# Varying a nanobody against acyl carrier protein

The target is an acyl carrier protein from Planctomycetota.

Target sequence: MEATRVSDENLEEGVIAIVSDQLNVPVEEITKESSFIDDLKADSLDLVELVMEFEDRFEVTIPDEDYEKIKTVGDAISYIKEKSGNA

Starting nanobody: QGQLVESGGGLVQPGGSLRLSCADAGSSFGDYVYAWYRQAPGKERELVARIRTDGSADYADFVKGRFTISRDNAKSTLYLQMNSLKPEDTAMYYCARFGISDGGLALYWGQGTRVTVSA

Co-folded model of the target and the binder:
Amino acid sequence: MEATRVSDENLEEGVIAIVSDQLNVPVEEITKESSFIDDLKADSLDLVELVMEFEDRFEVTIPDEDYEKIKTVGDAISYIKEKSGNA
Amino acid sequence: QGQLVESGGGLVQPGGSLRLSCADAGSSFGDYVYAWYRQAPGKERELVARIRTDGSADYADFVKGRFTISRDNAKSTLYLQMNSLKPEDTAMYYCARFGISDGGLALYWGQGTRVTVSA
């Protein structure tokens, strides 16, 4: 399969790994539908650290007005995919 | 509840110093991450510094070495010590509290304090 320069599976796996590491949740318990607050039990500190790690790892900038768009793991994947474009 | 009030802004010459303060009375100050953001005219608001509940801090690349964020949990007050100020630092400076709203990360803002760095 000839993928573009950006692989959806690599990006998705990267986001899940960050979430697993930062929140101390096994990767097998994380899905795209997992909400950071309700399912993964993140607090505001956890969320700000996740955002910073996403910015660093994926070389994106997440402005404050976009924070509300990122409520689930799937939201984060979609946001980063859109903002990173051609990595 | 919890209204952020910034102070300490003003006019300063290049190379000068200012100390900004932000009071967040009526909140559980020690339970929150706080930040300073700034917005120059015609530009997007940008992070300056962030301080965690344990006092550890992160800085935007443009401010490392010049600014120091700190907190006094007993006084419910956040500080930004700004040294070696440059004209590019001219902006409205906002105190922000990180919280949760509608299932996601949210920022609650103060009214801002103006910093002008001019010869």

None of these binders was made or assayed; all structures and binding effects are computed predictions.

## 1. I100→L

Changing I100→L in the binder's CDR3 (numbered sequentially along the chain) gives about as good a predicted binder as the starting design, which remains the parent. Leucine lies against target I37, D43 and S44, just as isoleucine does. The site seems indifferent to where this aliphatic side chain branches.

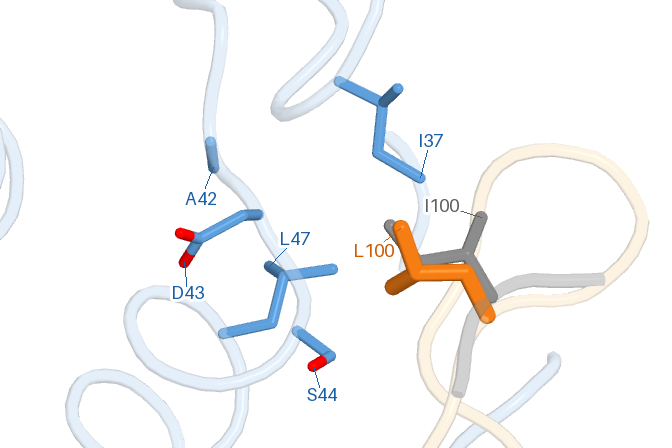
I100→L beside target I37, D43 and S44, with the old side chain in gray, the new in orange and target residues in blue. Only one of the repeated predictions is pictured each time, with dashes for its possible hydrogen bonds; only those that persist from model to model count as bonds in the text.

## 2. R50→N

The CDR2 change R50→N makes a much poorer predicted binder and is dropped. In the parent, the long arginine side chain rests on target V48 and M52. Asparagine may be too short and polar to cover that hydrophobic surface, but the mutant cannot be placed reliably on the target, so its contacts are unknown.

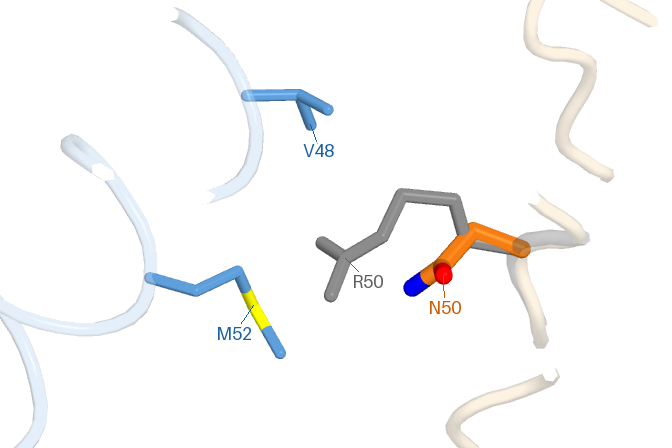
R50→N near target V48 and M52, with the mutant superimposed on the parent's pose.

## 3. D102→G and G104→A

Together, D102→G and G104→A in CDR3 yield a better predicted binder. Position 102 gives up its salt bridge to target K71 but keeps its backbone hydrogen bond to that residue. Where G104 only grazed the target, alanine meets target E68, and nearby binder I100 gains contact with target L47.

Closer packing may outweigh the lost charge pair, although neither change can be credited separately. This mutant becomes the parent.

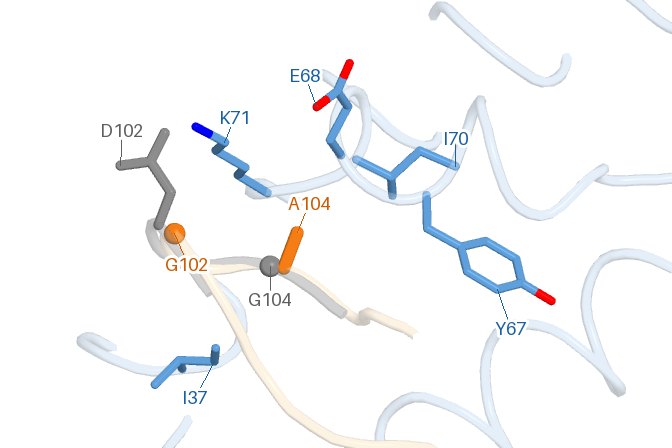
D102→G and G104→A with target E68, I70 and K71.

## 4. R52→W and G103→L

With R52→W in CDR2 and G103→L in CDR3, the mutant is a far poorer predicted binder, and the parent stands. Binder R52 had paired with target E49 and leaned on M52, while G103 lay just within reach of target I37 and K71. No dependable complex emerges for the mutant. Added bulk at either site could be responsible.

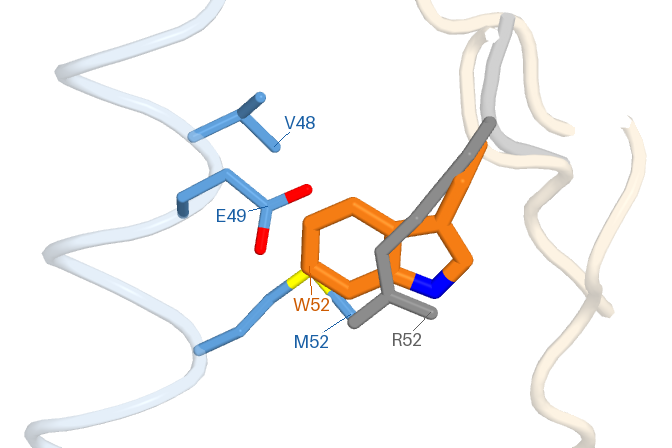
R52→W overlaid on the parent's pose, next to target V48, E49 and M52.

## 5. V33→N and R50→I

Combining V33→N in CDR1 with R50→I in CDR2 produces a much poorer predicted binder, so neither is kept. Position 33 shifts from target V48 to L45, placing a polar amide against a hydrocarbon side chain. In the current parent, R50 touches target M52 and forms a salt bridge with E55; isoleucine contacts V48 instead.

Other contacts rearrange too: the binder's own L47 reaches target M52, while binder F98 leaves target Y67. The lost salt bridge and the poorly matched amide are both plausible costs.

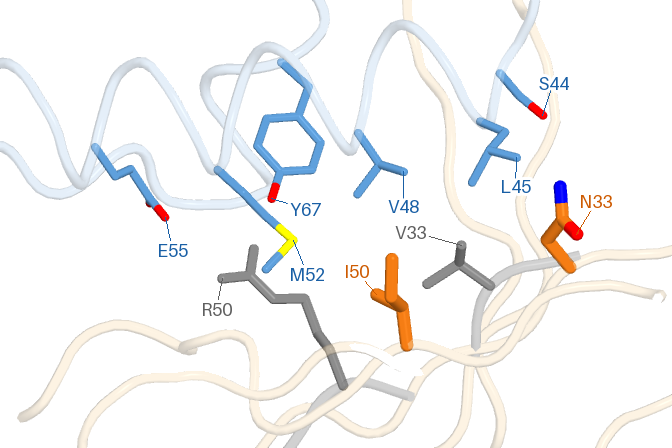
V33→N and R50→I among target L45, V48, M52 and E55.

## 6. L105→M

The CDR3 mutant L105→M is a poorer predicted binder and is set aside. Methionine keeps leucine's partners, target L47, V48, V51 and Y67. Elsewhere, however, binder Y37 no longer rests on target D64, and binder I100 loses target L47. The longer, more flexible side chain may seat the nanobody differently even though it is still hydrophobic.

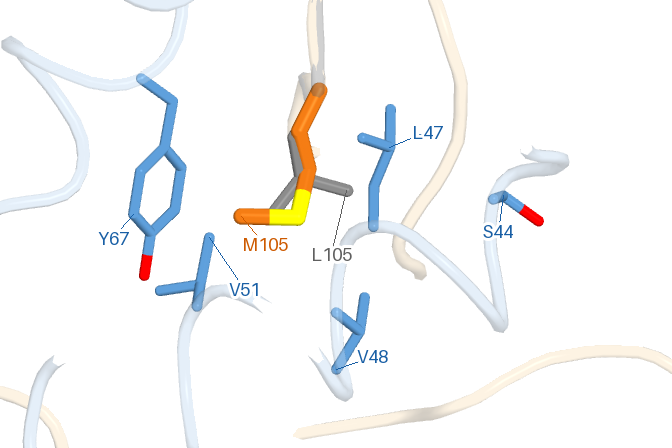
L105→M amid target L47, V48, V51 and Y67.

## 7. L105→W

At the same position, L105→W gives a far poorer predicted binder, and leucine stays. The mutant has no trustworthy placement on the target. Leucine fits among target L47, V48, V51 and Y67, where an indole ring is probably too large. Taken with the methionine result, this suggests that the site selects for shape as well as hydrophobicity.

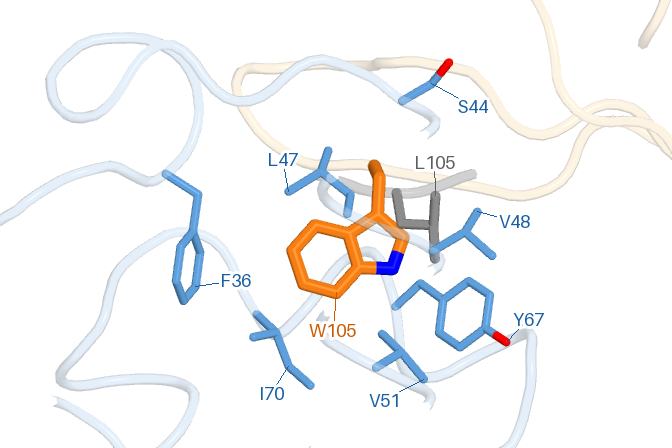
L105→W with target L47, V48, V51, Y67 and I70.

## 8. R52→P and F98→L

A much poorer predicted binder results from R52→P in CDR2 and F98→L in CDR3, and both are discarded. They remove the arginine that pairs with target E49 and the ring that spans target V48 and Y67. Proline might distort its loop, and leucine might leave a gap, but the modelled complex is too uncertain to distinguish these explanations.

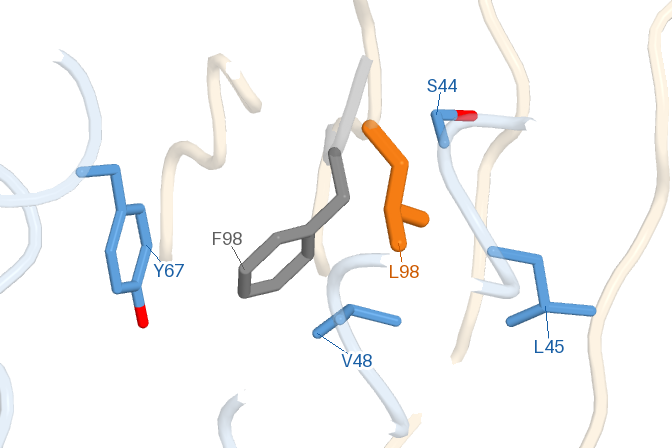
F98→L near target V48 and Y67.

## 9. A104→S

The CDR3 change A104→S leaves the nanobody neither a better nor a poorer predicted binder, so the parent keeps alanine. Alanine touches target E68, whereas serine touches K71. Both side chains are small, and a hydroxyl is presumably easy to accommodate beside these charged residues.

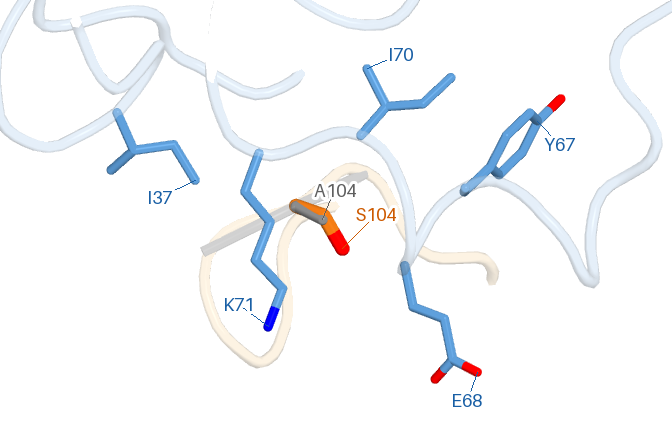
A104→S beside target E68 and K71.

## 10. G103→N and L107→A

Pairing G103→N with L107→A in CDR3 makes a far poorer predicted binder, which is not carried forward. Asparagine adds a hydrogen bond to target D38. Alanine, however, only brushes target D64, where leucine lay against both D64 and Y67. Binder Y37 also loses its packing against target D64, and binder L105 loses target V51.

The lost packing may matter more than the new hydrogen bond, though replacing glycine could carry its own cost.

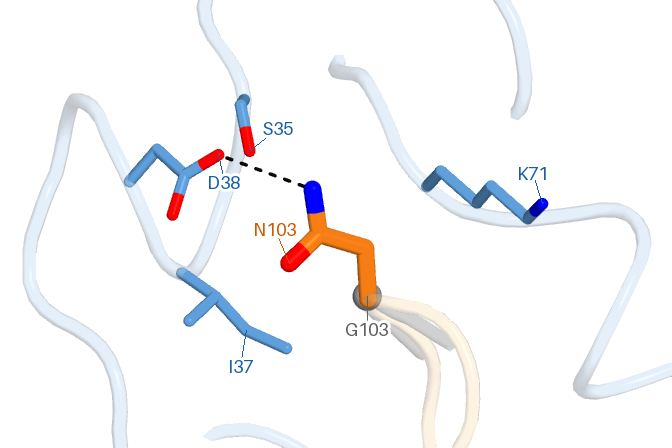
G103→N near target I37, D38 and K71.

## 11. R52→K and L107→W

The mutant carrying R52→K in CDR2 and L107→W in CDR3 is a much poorer predicted binder, leaving the parent in place. Its position on the target is unresolved. Lysine preserves the positive charge that faces target E49, so suspicion falls more naturally on tryptophan crowding target D64 and Y67. The paired changes cannot establish this.

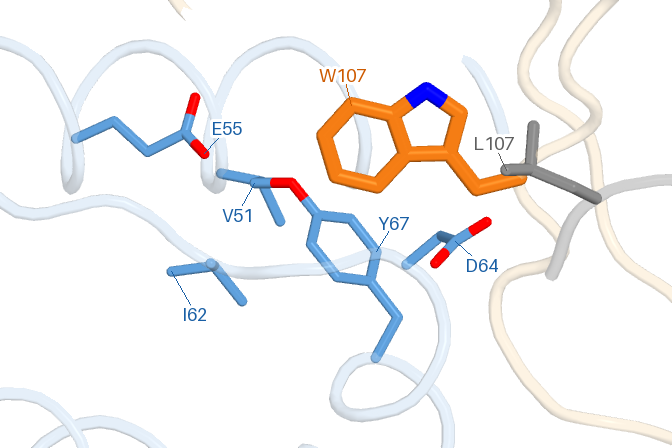
L107→W with target I62, D64 and Y67.

## 12. I100→V

With I100→V in CDR3, the nanobody is a comparable predicted binder, and isoleucine is retained. The shorter valine still meets target I37 and S44 but no longer reaches D43 or L47. Those latter contacts appear dispensable as long as an aliphatic group covers the rest of the patch.

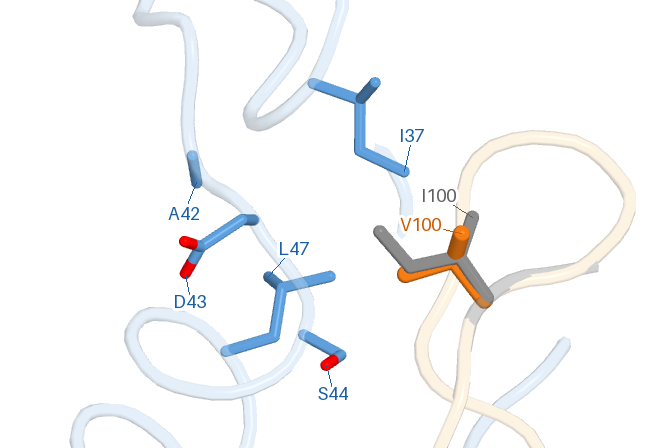
I100→V beside target I37, D43, S44 and L47.

## 13. R52→V

On its own, R52→V in CDR2 makes a better predicted binder and supplies the new parent. Arginine's salt bridge to target E49 and its contact with M52 give way to valine resting on target L45. Binder V33 joins it against L45, binder L105 trades target V51 for S44, and binder R50 leaves target M52.

A compact hydrophobic cluster around target L45 may be worth more than a salt bridge that competes with water. The earlier substitutions at position 52 each came with a second change, so they never showed that arginine was needed.

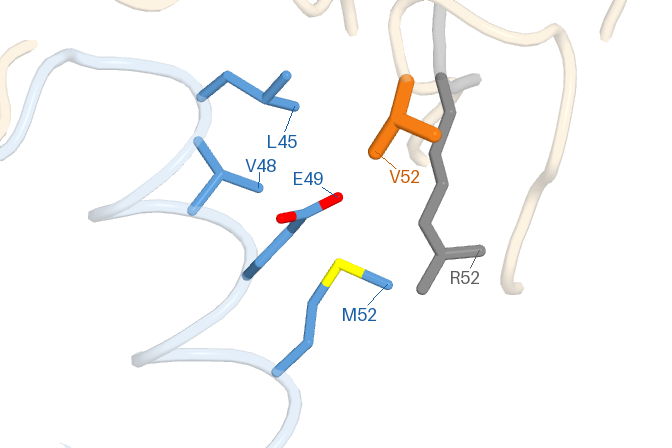
R52→V with target L45, E49 and M52.

## 14. G103→A and L105→I

The CDR3 changes G103→A and L105→I give a far poorer predicted binder and are rejected. In the parent, G103 skims target I37, I70 and K71, while L105 nestles among target S44, L47, V48 and Y67. No convincing binding arrangement is found for the mutant. Although both changes look conservative, alanine restricts the backbone and isoleucine branches closer to it, and either might reshape the loop.

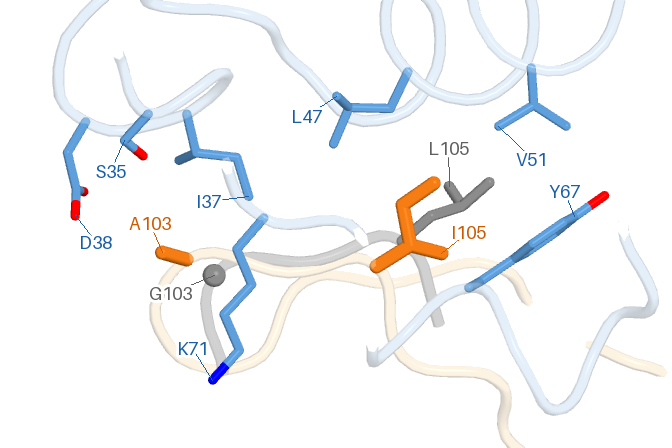
G103→A and L105→I near target I37, L47, Y67 and K71.

## 15. T53→Y

Introducing T53→Y in CDR2 leaves a much poorer predicted binder, so threonine stays. Both side chains contact target L45, and no contact is gained or lost elsewhere. The contacts therefore do not explain the result.

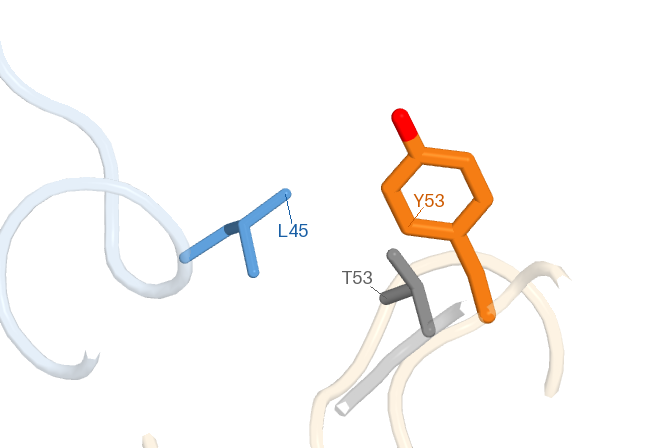
T53→Y next to target L45.

## 16. T53→V and F98→M

When T53→V in CDR2 accompanies F98→M in CDR3, the result is a far poorer predicted binder, and the parent is unchanged. Valine maintains threonine's contact with target L45. Methionine keeps target V48 but loses Y67, which the phenylalanine ring reached. That lost aromatic contact is a plausible cause, though removing the threonine hydroxyl may also matter.

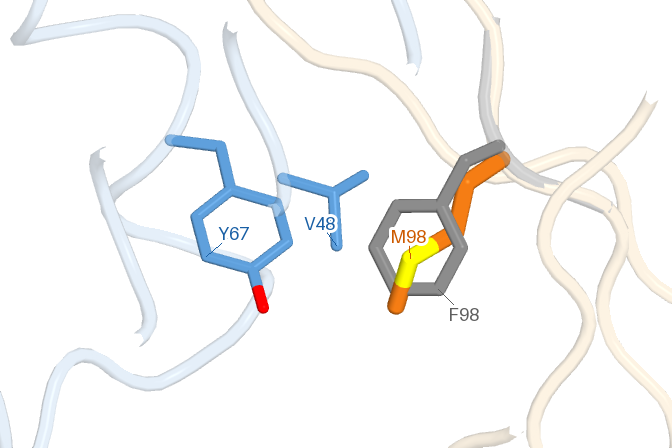
F98→M beside target V48 and Y67.

## 17. F98→V

The single CDR3 change F98→V makes a much poorer predicted binder and is not kept. Valine touches target V48 but falls short of Y67, and binder I100 slips away from target D43 and L47. Binder R50 regains target M52 without making up the difference.

This mutant isolates position 98. It suggests that the ring is needed to bridge V48 and Y67 on the target, consistent with the double mutants that put leucine or methionine here.

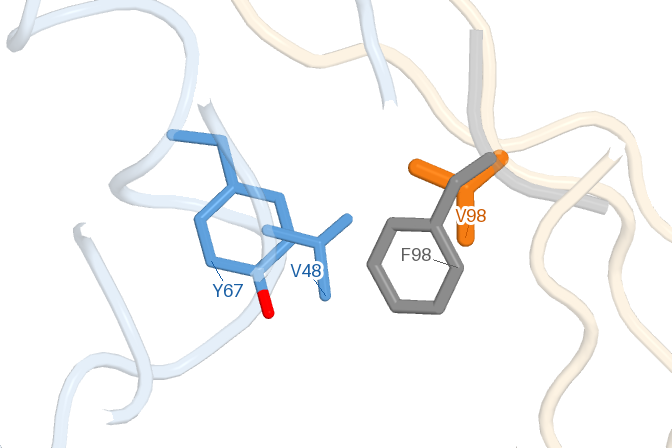
F98→V with target V48 and Y67.

## 18. G103→D and L107→A

Making G103→D and L107→A together in CDR3 yields a far poorer predicted binder, and the parent stands. Aspartate lies against target K71 and forms a salt bridge with it, but binder G102 loses its backbone hydrogen bond to that residue. Alanine again gives up target Y67 and scarcely reaches D64.

As in mutant 10, a new polar contact fails to rescue a design with a truncated L107, but the two changes cannot be weighed separately.

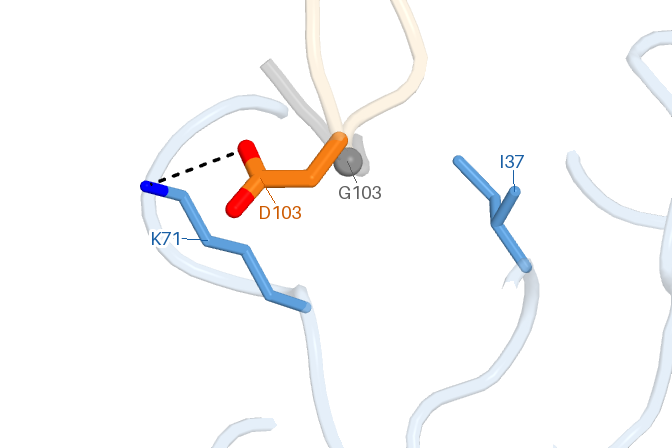
G103→D near target I37 and K71.

## 19. I100→D

The CDR3 mutant I100→D is a much poorer predicted binder and is dropped. Isoleucine covers target I37, D43, S44 and L47, whereas aspartate retains only I37. Binder V52 also loses target L45, and binder L105 loses target S44.

Since valine is tolerated here, smaller size alone is an unlikely explanation. A carboxylate is probably costly to strip of water on this partly hydrophobic patch, and target D43 may repel it.

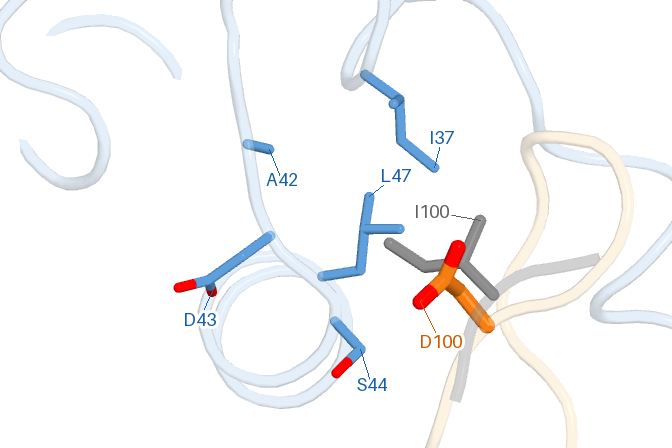
I100→D among target I37, D43, S44 and L47.

## The final design and what the target favors

The best design overall is mutant 13, which carries R52→V, D102→G and G104→A. It is a far better predicted binder than the starting nanobody, and its interface is modelled with confidence.

Final sequence: QGQLVESGGGLVQPGGSLRLSCADAGSSFGDYVYAWYRQAPGKERELVARIVTDGSADYADFVKGRFTISRDNAKSTLYLQMNSLKPEDTAMYYCARFGISGGALALYWGQGTRVTVSA

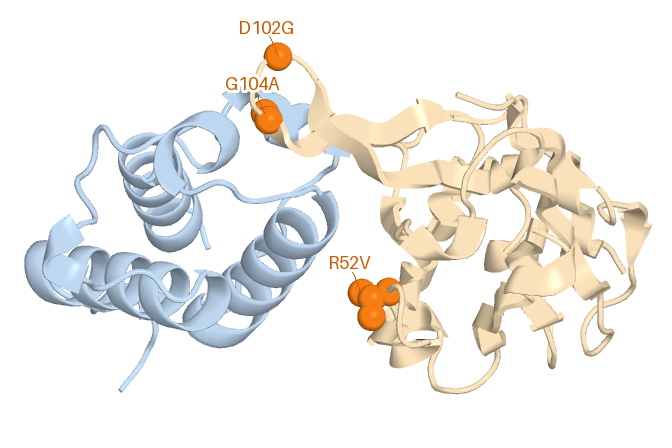
The final complex, with the target in pale blue, the binder in pale orange and the side chains that differ from the start as orange spheres.

The predictions favor a closely fitted hydrophobic CDR3 over target I37, L47, V48 and Y67. Binder position 98 does best with phenylalanine spanning target V48 and Y67, and position 105 with leucine, for which even methionine is a poorer substitute. Position 100 is more forgiving, accepting isoleucine, leucine or valine. Leucine at 107, against target D64 and Y67, and glycine at 103 both seem worth keeping, although each was changed only alongside another residue. Small residues suit the loop tip, with G102 hydrogen-bonding through the backbone to target K71 and either alanine or serine at 104.

Beside this core, the predictions favor compact side chains around target L45, supplied by binder V33, V52 and T53. Polar contacts complete the modelled interface: binder R50 pairs with target E55, and in the nanobody framework, which was not varied, R45 pairs with target D64 and Y37 hydrogen-bonds to target Y67.

The changes to avoid, by these predictions, are a negative charge at binder position 100, large aromatic rings at 53 or 105, and shorter replacements for R50 or F98. An added hydrogen bond or salt bridge is not expected to pay off when it comes with a loss of well-fitted hydrophobic packing.